Q: What is the target, and where does the binder sit?

A: It is a bacterial DUF1919 domain-containing protein. The site is an exposed strand edge flanked by helices and loops.

Q: Here is the target sequence: MTMRIKFLRNIEKKVKGIINRLFINKTEFSIISNNCWGTFIYKKYGLNYQSPFVNLFVFAPDYIELLENFSMKILRNISFIEHKDSRHKEELISLGIYESDYPIGVLEDKYELHFLHYSTQKDAKEKWLKRINRINTKKLIFKFSAD

And the starting minibinder, 72 residues long: MKLVEYKVGDKVELPKFVQELTKAKYGVIIEIEYEEDGKPLYYVYAKKGNKTLIILDATLEQLNKIVKKVKQ

The predicted pose of the binder on its target:
Amino acid sequence: MTMRIKFLRNIEKKVKGIINRLFINKTEFSIISNNCWGTFIYKKYGLNYQSPFVNLFVFAPDYIELLENFSMKILRNISFIEHKDSRHKEELISLGIYESDYPIGVLEDKYELHFLHYSTQKDAKEKWLKRINRINTKKLIFKFSAD
Amino acid sequence: MKLVEYKVGDKVELPKFVQELTKAKYGVIIEIEYEEDGKPLYYVYAKKGNKTLIILDATLEQLNKIVKKVKQ
């Protein structure tokens, strides 16, 4: 079951207008998002990924704490766990993805990165670390999504 | 539960990490969308110059955790 991106509501139309006005001729912007919102934007505009926050999600509680407590430097300190060791196990069961075979990364032993659209820990780690180097702090879209 | 209420037009202080990353301090509630259960979903918009954009869509509880209402 594919996780749906909530920005497909009416707000997507309003945000699309803002993005088109601000960034239509600038293709090197980085999106930092707690779900696939950024992935969808990159795909919709035919852009290469300029952010590590693609094809994954972060549960809102983890992302909120990351927003208040961490610097960008922490992003490089990633390890991996199995689904049974997730702090969000009950939510994974409720979403129907507890038995799914995707990697779960953890920043600072606390903040889970659910690499839902990746096959292996090795691929997820390599792409995560590579894409951190692509973050363009001069052209940045920061997105928080409730779910 | 003592949650701070918000309305369209309210100015908010952004989370510290967002401020450090983007150099934007403040955003504005630009829309409130109501889910089928009647619960509000808040949309915060901010920008810095013409190259940095901040968009938050959050429940009231999440908004209370991630932003602070700016007093008059």

How do they meet?

A: The binder's fourth strand pairs with the target backbone from Leu140 to Ala146. Its first helix lies against target Leu67 and Phe142, its second against Ile64 and Phe144. All structures here are computer models, and all outcomes are predictions from them, not measurements.

Q: What does the first substitution, T52E, do?

A: Binder Thr52, on the pairing strand, touches target Leu140. The variant scores above the start and becomes the current lead. Glu52 makes backbone hydrogen bonds with target Lys138 and Leu140, the pose shifts, and binder Glu31 and Glu33 form salt bridges with target Arg21 and Lys14. The gain may come from the new strand alignment.

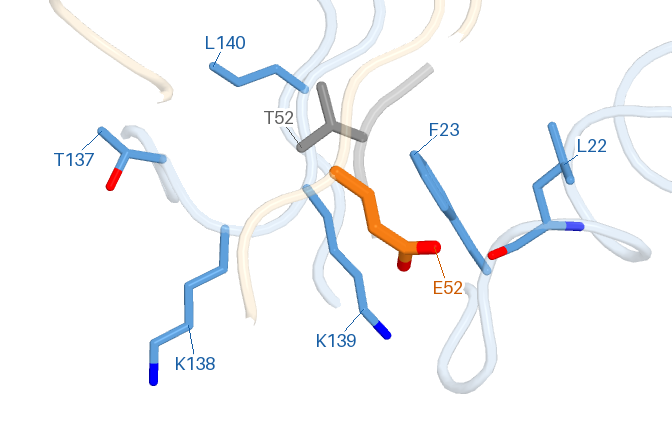
T52E near target Lys138 and Leu140, with the old side chain gray, the new one orange and target residues blue. Each close-up shows one of several predicted models, with close polar atoms joined by dashes; a bond that most other predictions lack is treated as absent in the text.

Q: What about L56F?

A: Leu56, on the same strand, contacts target Trp37, Ile141 and Lys143. The change ranks worse than the current lead. Phenylalanine keeps the backbone pairing but trades Trp37 for target Val15, Ile18 and Ile19, while binder Tyr43 loses target Lys14. The ring may be too bulky.

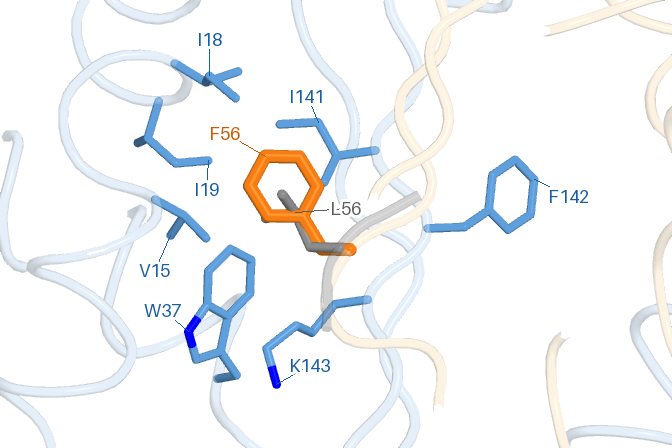
L56F among target Val15, Ile18, Trp37 and Ile141.

Q: And D57E, next door?

A: Binder Asp57 forms salt bridges with target Lys14 and Lys143. The modelled interaction gets weaker. Glutamate keeps only the Lys143 bridge and, in a shifted pose, pairs with the backbone of target Phe144 and Ala146. Length seems to matter as well as charge.

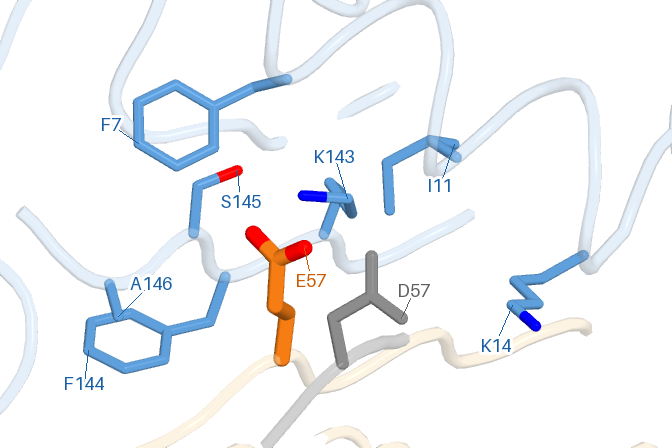
D57E near target Lys14, Lys143 and Ala146.

Q: How do F17M and V18L fare together?

A: In the binder's first helix, Phe17 touches target Ile32, Leu67, Phe70 and Phe142, and Val18 touches Phe142. The pair is predicted to boost binding and is kept. Met17 lies along target Asn69, Phe70 and Ser71, while Leu18 stays on Phe142. Redistributing bulk may improve the fit, but neither substitution can be credited alone.

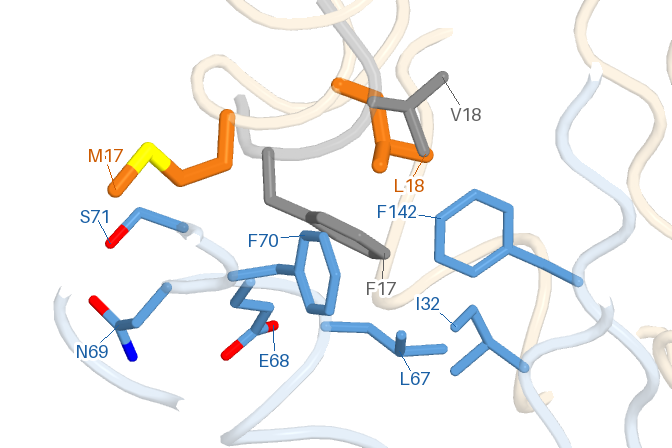
F17M and V18L near target Asn69, Phe70 and Phe142.

Q: What happens with K65R?

A: Lys65, in the binder's second helix, rests on target Ile64. This round ranks better, so arginine joins the current lead. It keeps Ile64 and adds a salt bridge to target Glu68, probably helped by its long reach and broad charged tip.

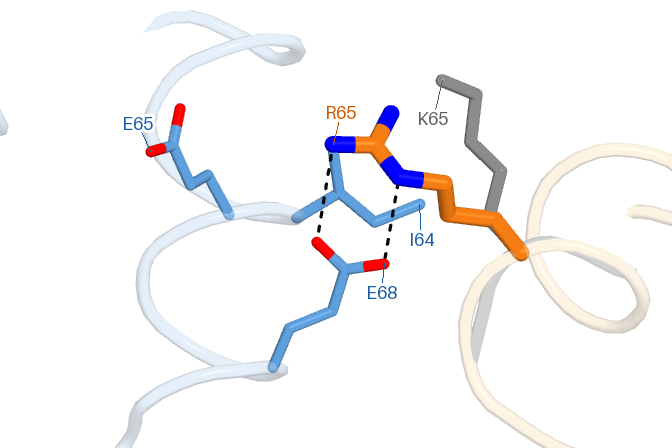
K65R beside target Ile64 and Glu68.

Q: And D57Q?

A: Binder Asp57 now hydrogen-bonds to target Asn10 besides bridging Lys14 and Lys143. The variant scores far below the current lead. The pose shifts, leaving Gln57 with only backbone bonds to target Phe144 and Ala146. A neutral amide cannot form salt bridges, which likely explains the drop.

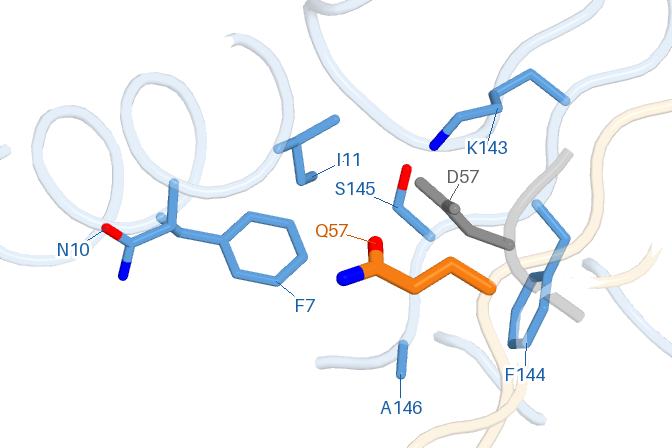
D57Q near target Asn10, Lys143 and Phe144.

Q: What does R65Y do?

A: Binder Arg65 contacts target Ile64 and Glu68. Replacing it is predicted to destabilize the complex greatly. Tyrosine touches only Ile64, and binder Ile66 loses that same residue. The missing charge pair is the likely cost.

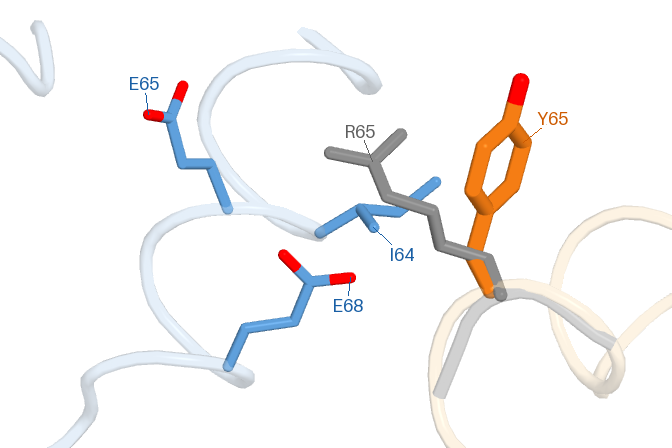
R65Y beside target Ile64 and Glu68.

Q: How about M17L?

A: Binder Met17 lies against target Asn69 and Phe70. Leucine ranks far worse. It contacts target Leu67, Phe70 and Ser71, while binder Leu21 moves from target Phe70 to Met72. Flexible, unbranched methionine may follow this loop better, though the contacts hardly explain so large a drop.

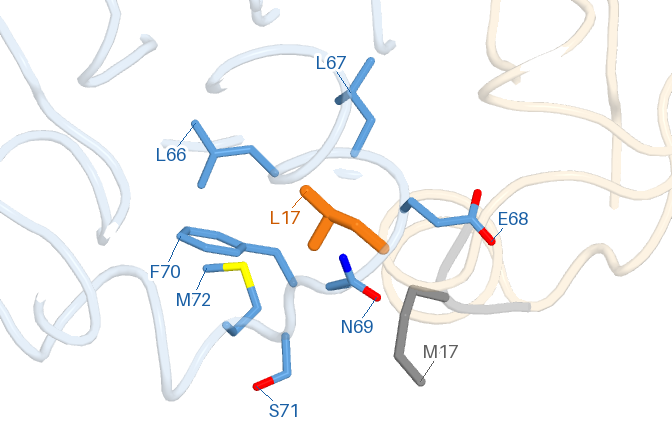
M17L near target Leu67, Asn69, Phe70 and Ser71.

Q: What of L56A with R65K?

A: Binder Leu56 touches target Ile18, Trp37, Ile141 and Lys143, and binder Arg65 meets Ile64 and Glu68. The modelled interaction gets much weaker. Alanine keeps the backbone bonds and Lys143 but loses the hydrophobic partners, and lysine loses Glu68. Both probably contribute.

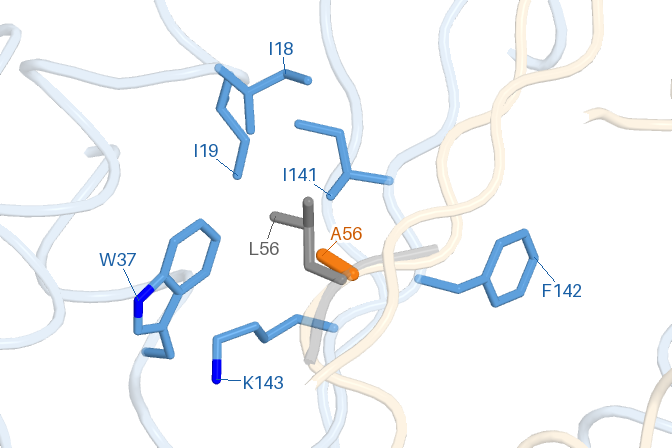
L56A near target Ile18, Trp37 and Ile141.

Q: And L53F with D57T?

A: On the binder's strand, Leu53 sits on target Phe142, while Asp57 engages target Asn10, Lys14 and Lys143. Together the changes score far below the current lead. The binder cannot be placed reliably, so there are no contacts to explain this, and neither substitution can be singled out.

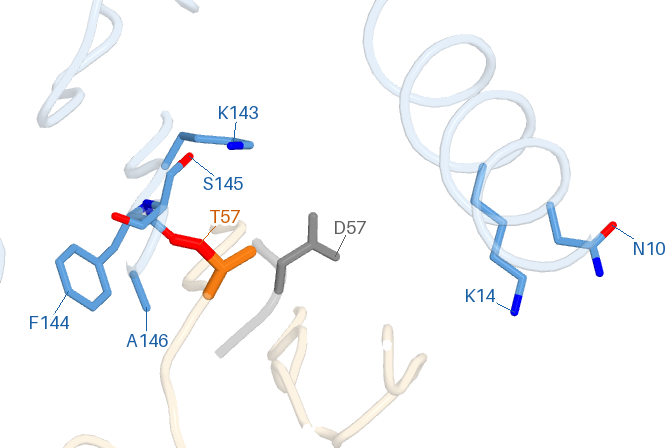
D57T with target Asn10, Lys14 and Lys143.

Q: What comes of L56E?

A: Binder Leu56 nestles among target Ile18, Trp37 and Ile141. Glutamate is predicted to diminish binding sharply. It gains a salt bridge to target Arg21 but loses Trp37. The bridge probably cannot repay the cost of putting a charge among hydrophobic residues.

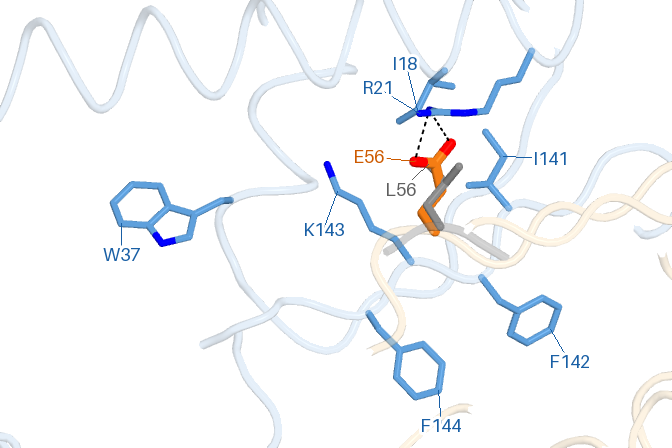
L56E near target Ile18, Arg21, Trp37 and Ile141.

Q: How do M17W and E52L do?

A: Binder Met17 touches target Asn69 and Phe70. Binder Glu52 bonds to the backbone of target Lys138 and Leu140 and now bridges to Lys26. The combination ranks far worse. In a shifted pose, Trp17 meets target Leu67 and Glu68, and Leu52 only grazes Leu140 and Phe142. Either added bulk or lost pairing could be responsible.

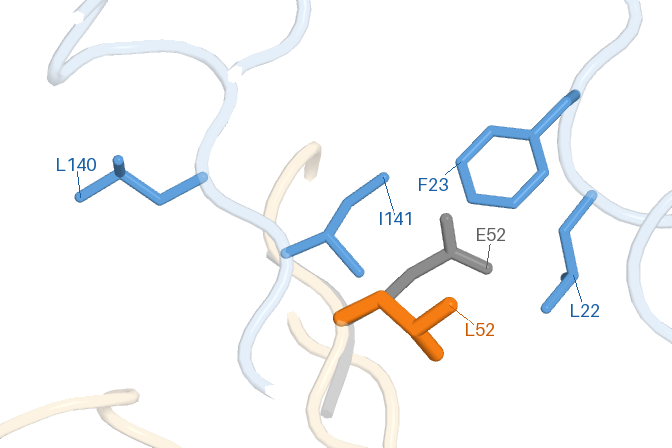
E52L near target Leu22 and Leu140, with the old binder laid onto the new pose.

Q: What about E31H?

A: Glu31, on the binder's second strand, forms a salt bridge with target Arg21. The modelled interaction weakens greatly. Histidine touches target Glu12 instead, and the pose moves, altering the first helix's contacts too. That rearrangement may matter more than the bridge itself.

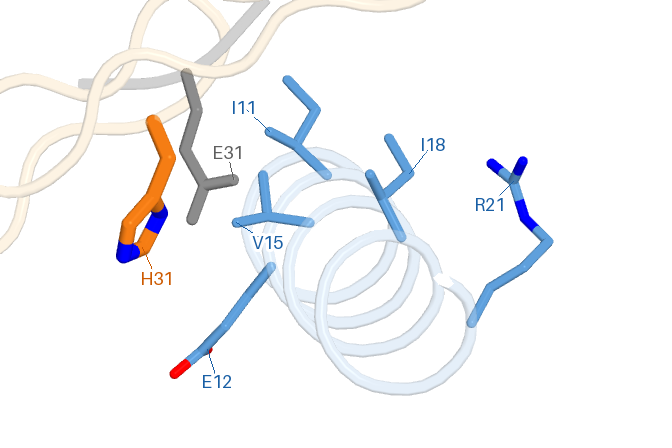
E31H with target Glu12 and Arg21.

Q: And I54Y?

A: Ile54, on the binder's pairing strand, contacts target Ile18, Phe23 and Ile141. Tyrosine is predicted to stabilize the complex and is carried forward. It keeps the backbone bonds and trades Phe23 for target Leu22 and Phe29. The ring plausibly fills this hydrophobic patch better, even though binder Glu31 loses its bridge.

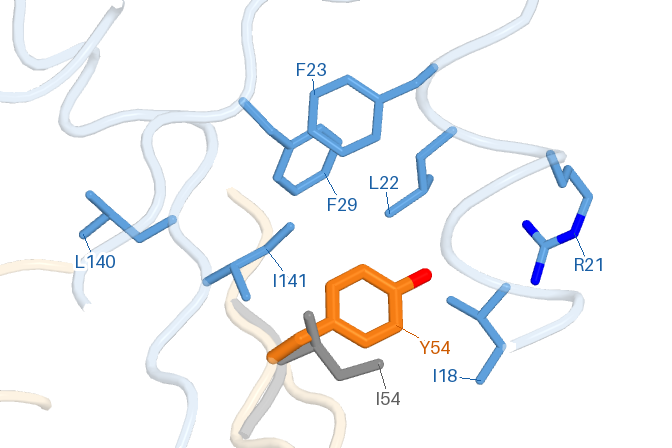
I54Y among target Ile18, Leu22, Phe29 and Ile141.

Q: What does Q62Y do?

A: Gln62, in the binder's second helix, touches target Ile64 and Phe144. This round scores far below the current lead. Tyrosine keeps both partners, but binder Ala58 and Ile66 lose Phe144, and Ile66 also loses Ile64. The ring may wedge its neighbours away.

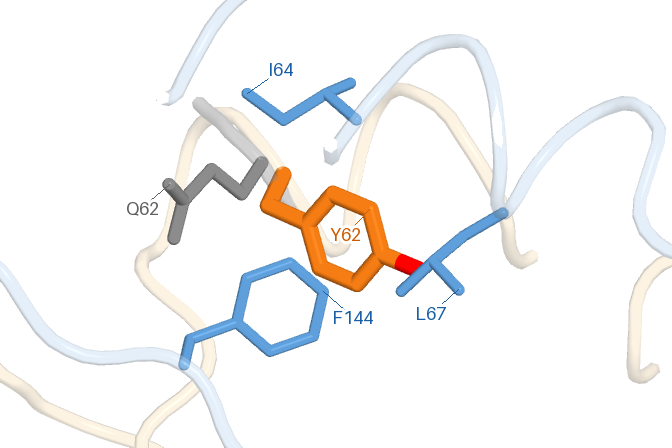
Q62Y beside target Ile64, Leu67 and Phe144.

Q: How about L21A with I55A?

A: Leu21, in the binder's first helix, contacts target Phe70, Thr137 and Leu140, and binder Ile55 covers target Phe144. The pair ranks far worse, and no dependable pose emerges. Trimming two hydrophobic side chains probably removes needed packing, though their shares are unknown.

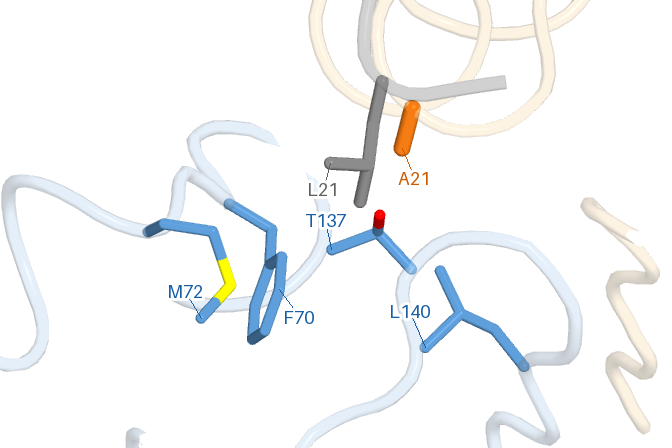
L21A near target Phe70, Thr137 and Leu140, with the variant laid onto the earlier design's pose.

Q: And L21F?

A: Binder Leu21 again starts against target Phe70, Thr137 and Leu140. Phenylalanine is predicted to diminish binding. It keeps those partners and adds target Ser71 and Met72, so the contacts alone do not explain the result.

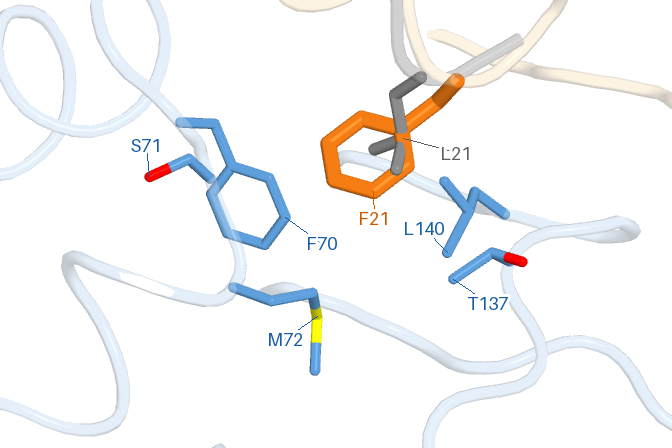
L21F among target Phe70, Ser71, Met72 and Leu140.

Q: Which design is best overall?

A: The one carrying F17M, V18L, T52E, I54Y and K65R, which ranks far better than the start and has a confidently predicted interface.

Its sequence is: MKLVEYKVGDKVELPKMLQELTKAKYGVIIEIEYEEDGKPLYYVYAKKGNKELYILDATLEQLNRIVKKVKQ

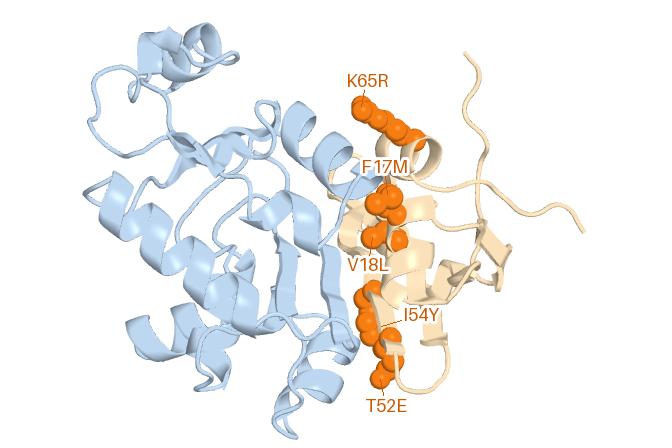
The final complex, with the target pale blue, the binder pale orange and side chains that differ from the start as orange spheres.

Q: What does this target want from a binder?

A: The predictions favor a strand whose positions 52, 54 and 56 pair with the target backbone from Lys138 to Phe144. Along it, they favor glutamate at 52, tyrosine at 54 against target Leu22 and Phe29, leucine at 56 against target Ile141, and a short acid at 57 for target Lys143. Binder Leu53 and Ile55 cover target Phe142 and Phe144.

In the binder's helices, they favor Met17 with Leu18, leucine at 21, and arginine at 65 to reach target Glu68. They disfavor aromatic rings at 21, 56, 62 and 65, an acid at 56, a longer or neutral residue at 57, leucine at 17 and histidine at 31.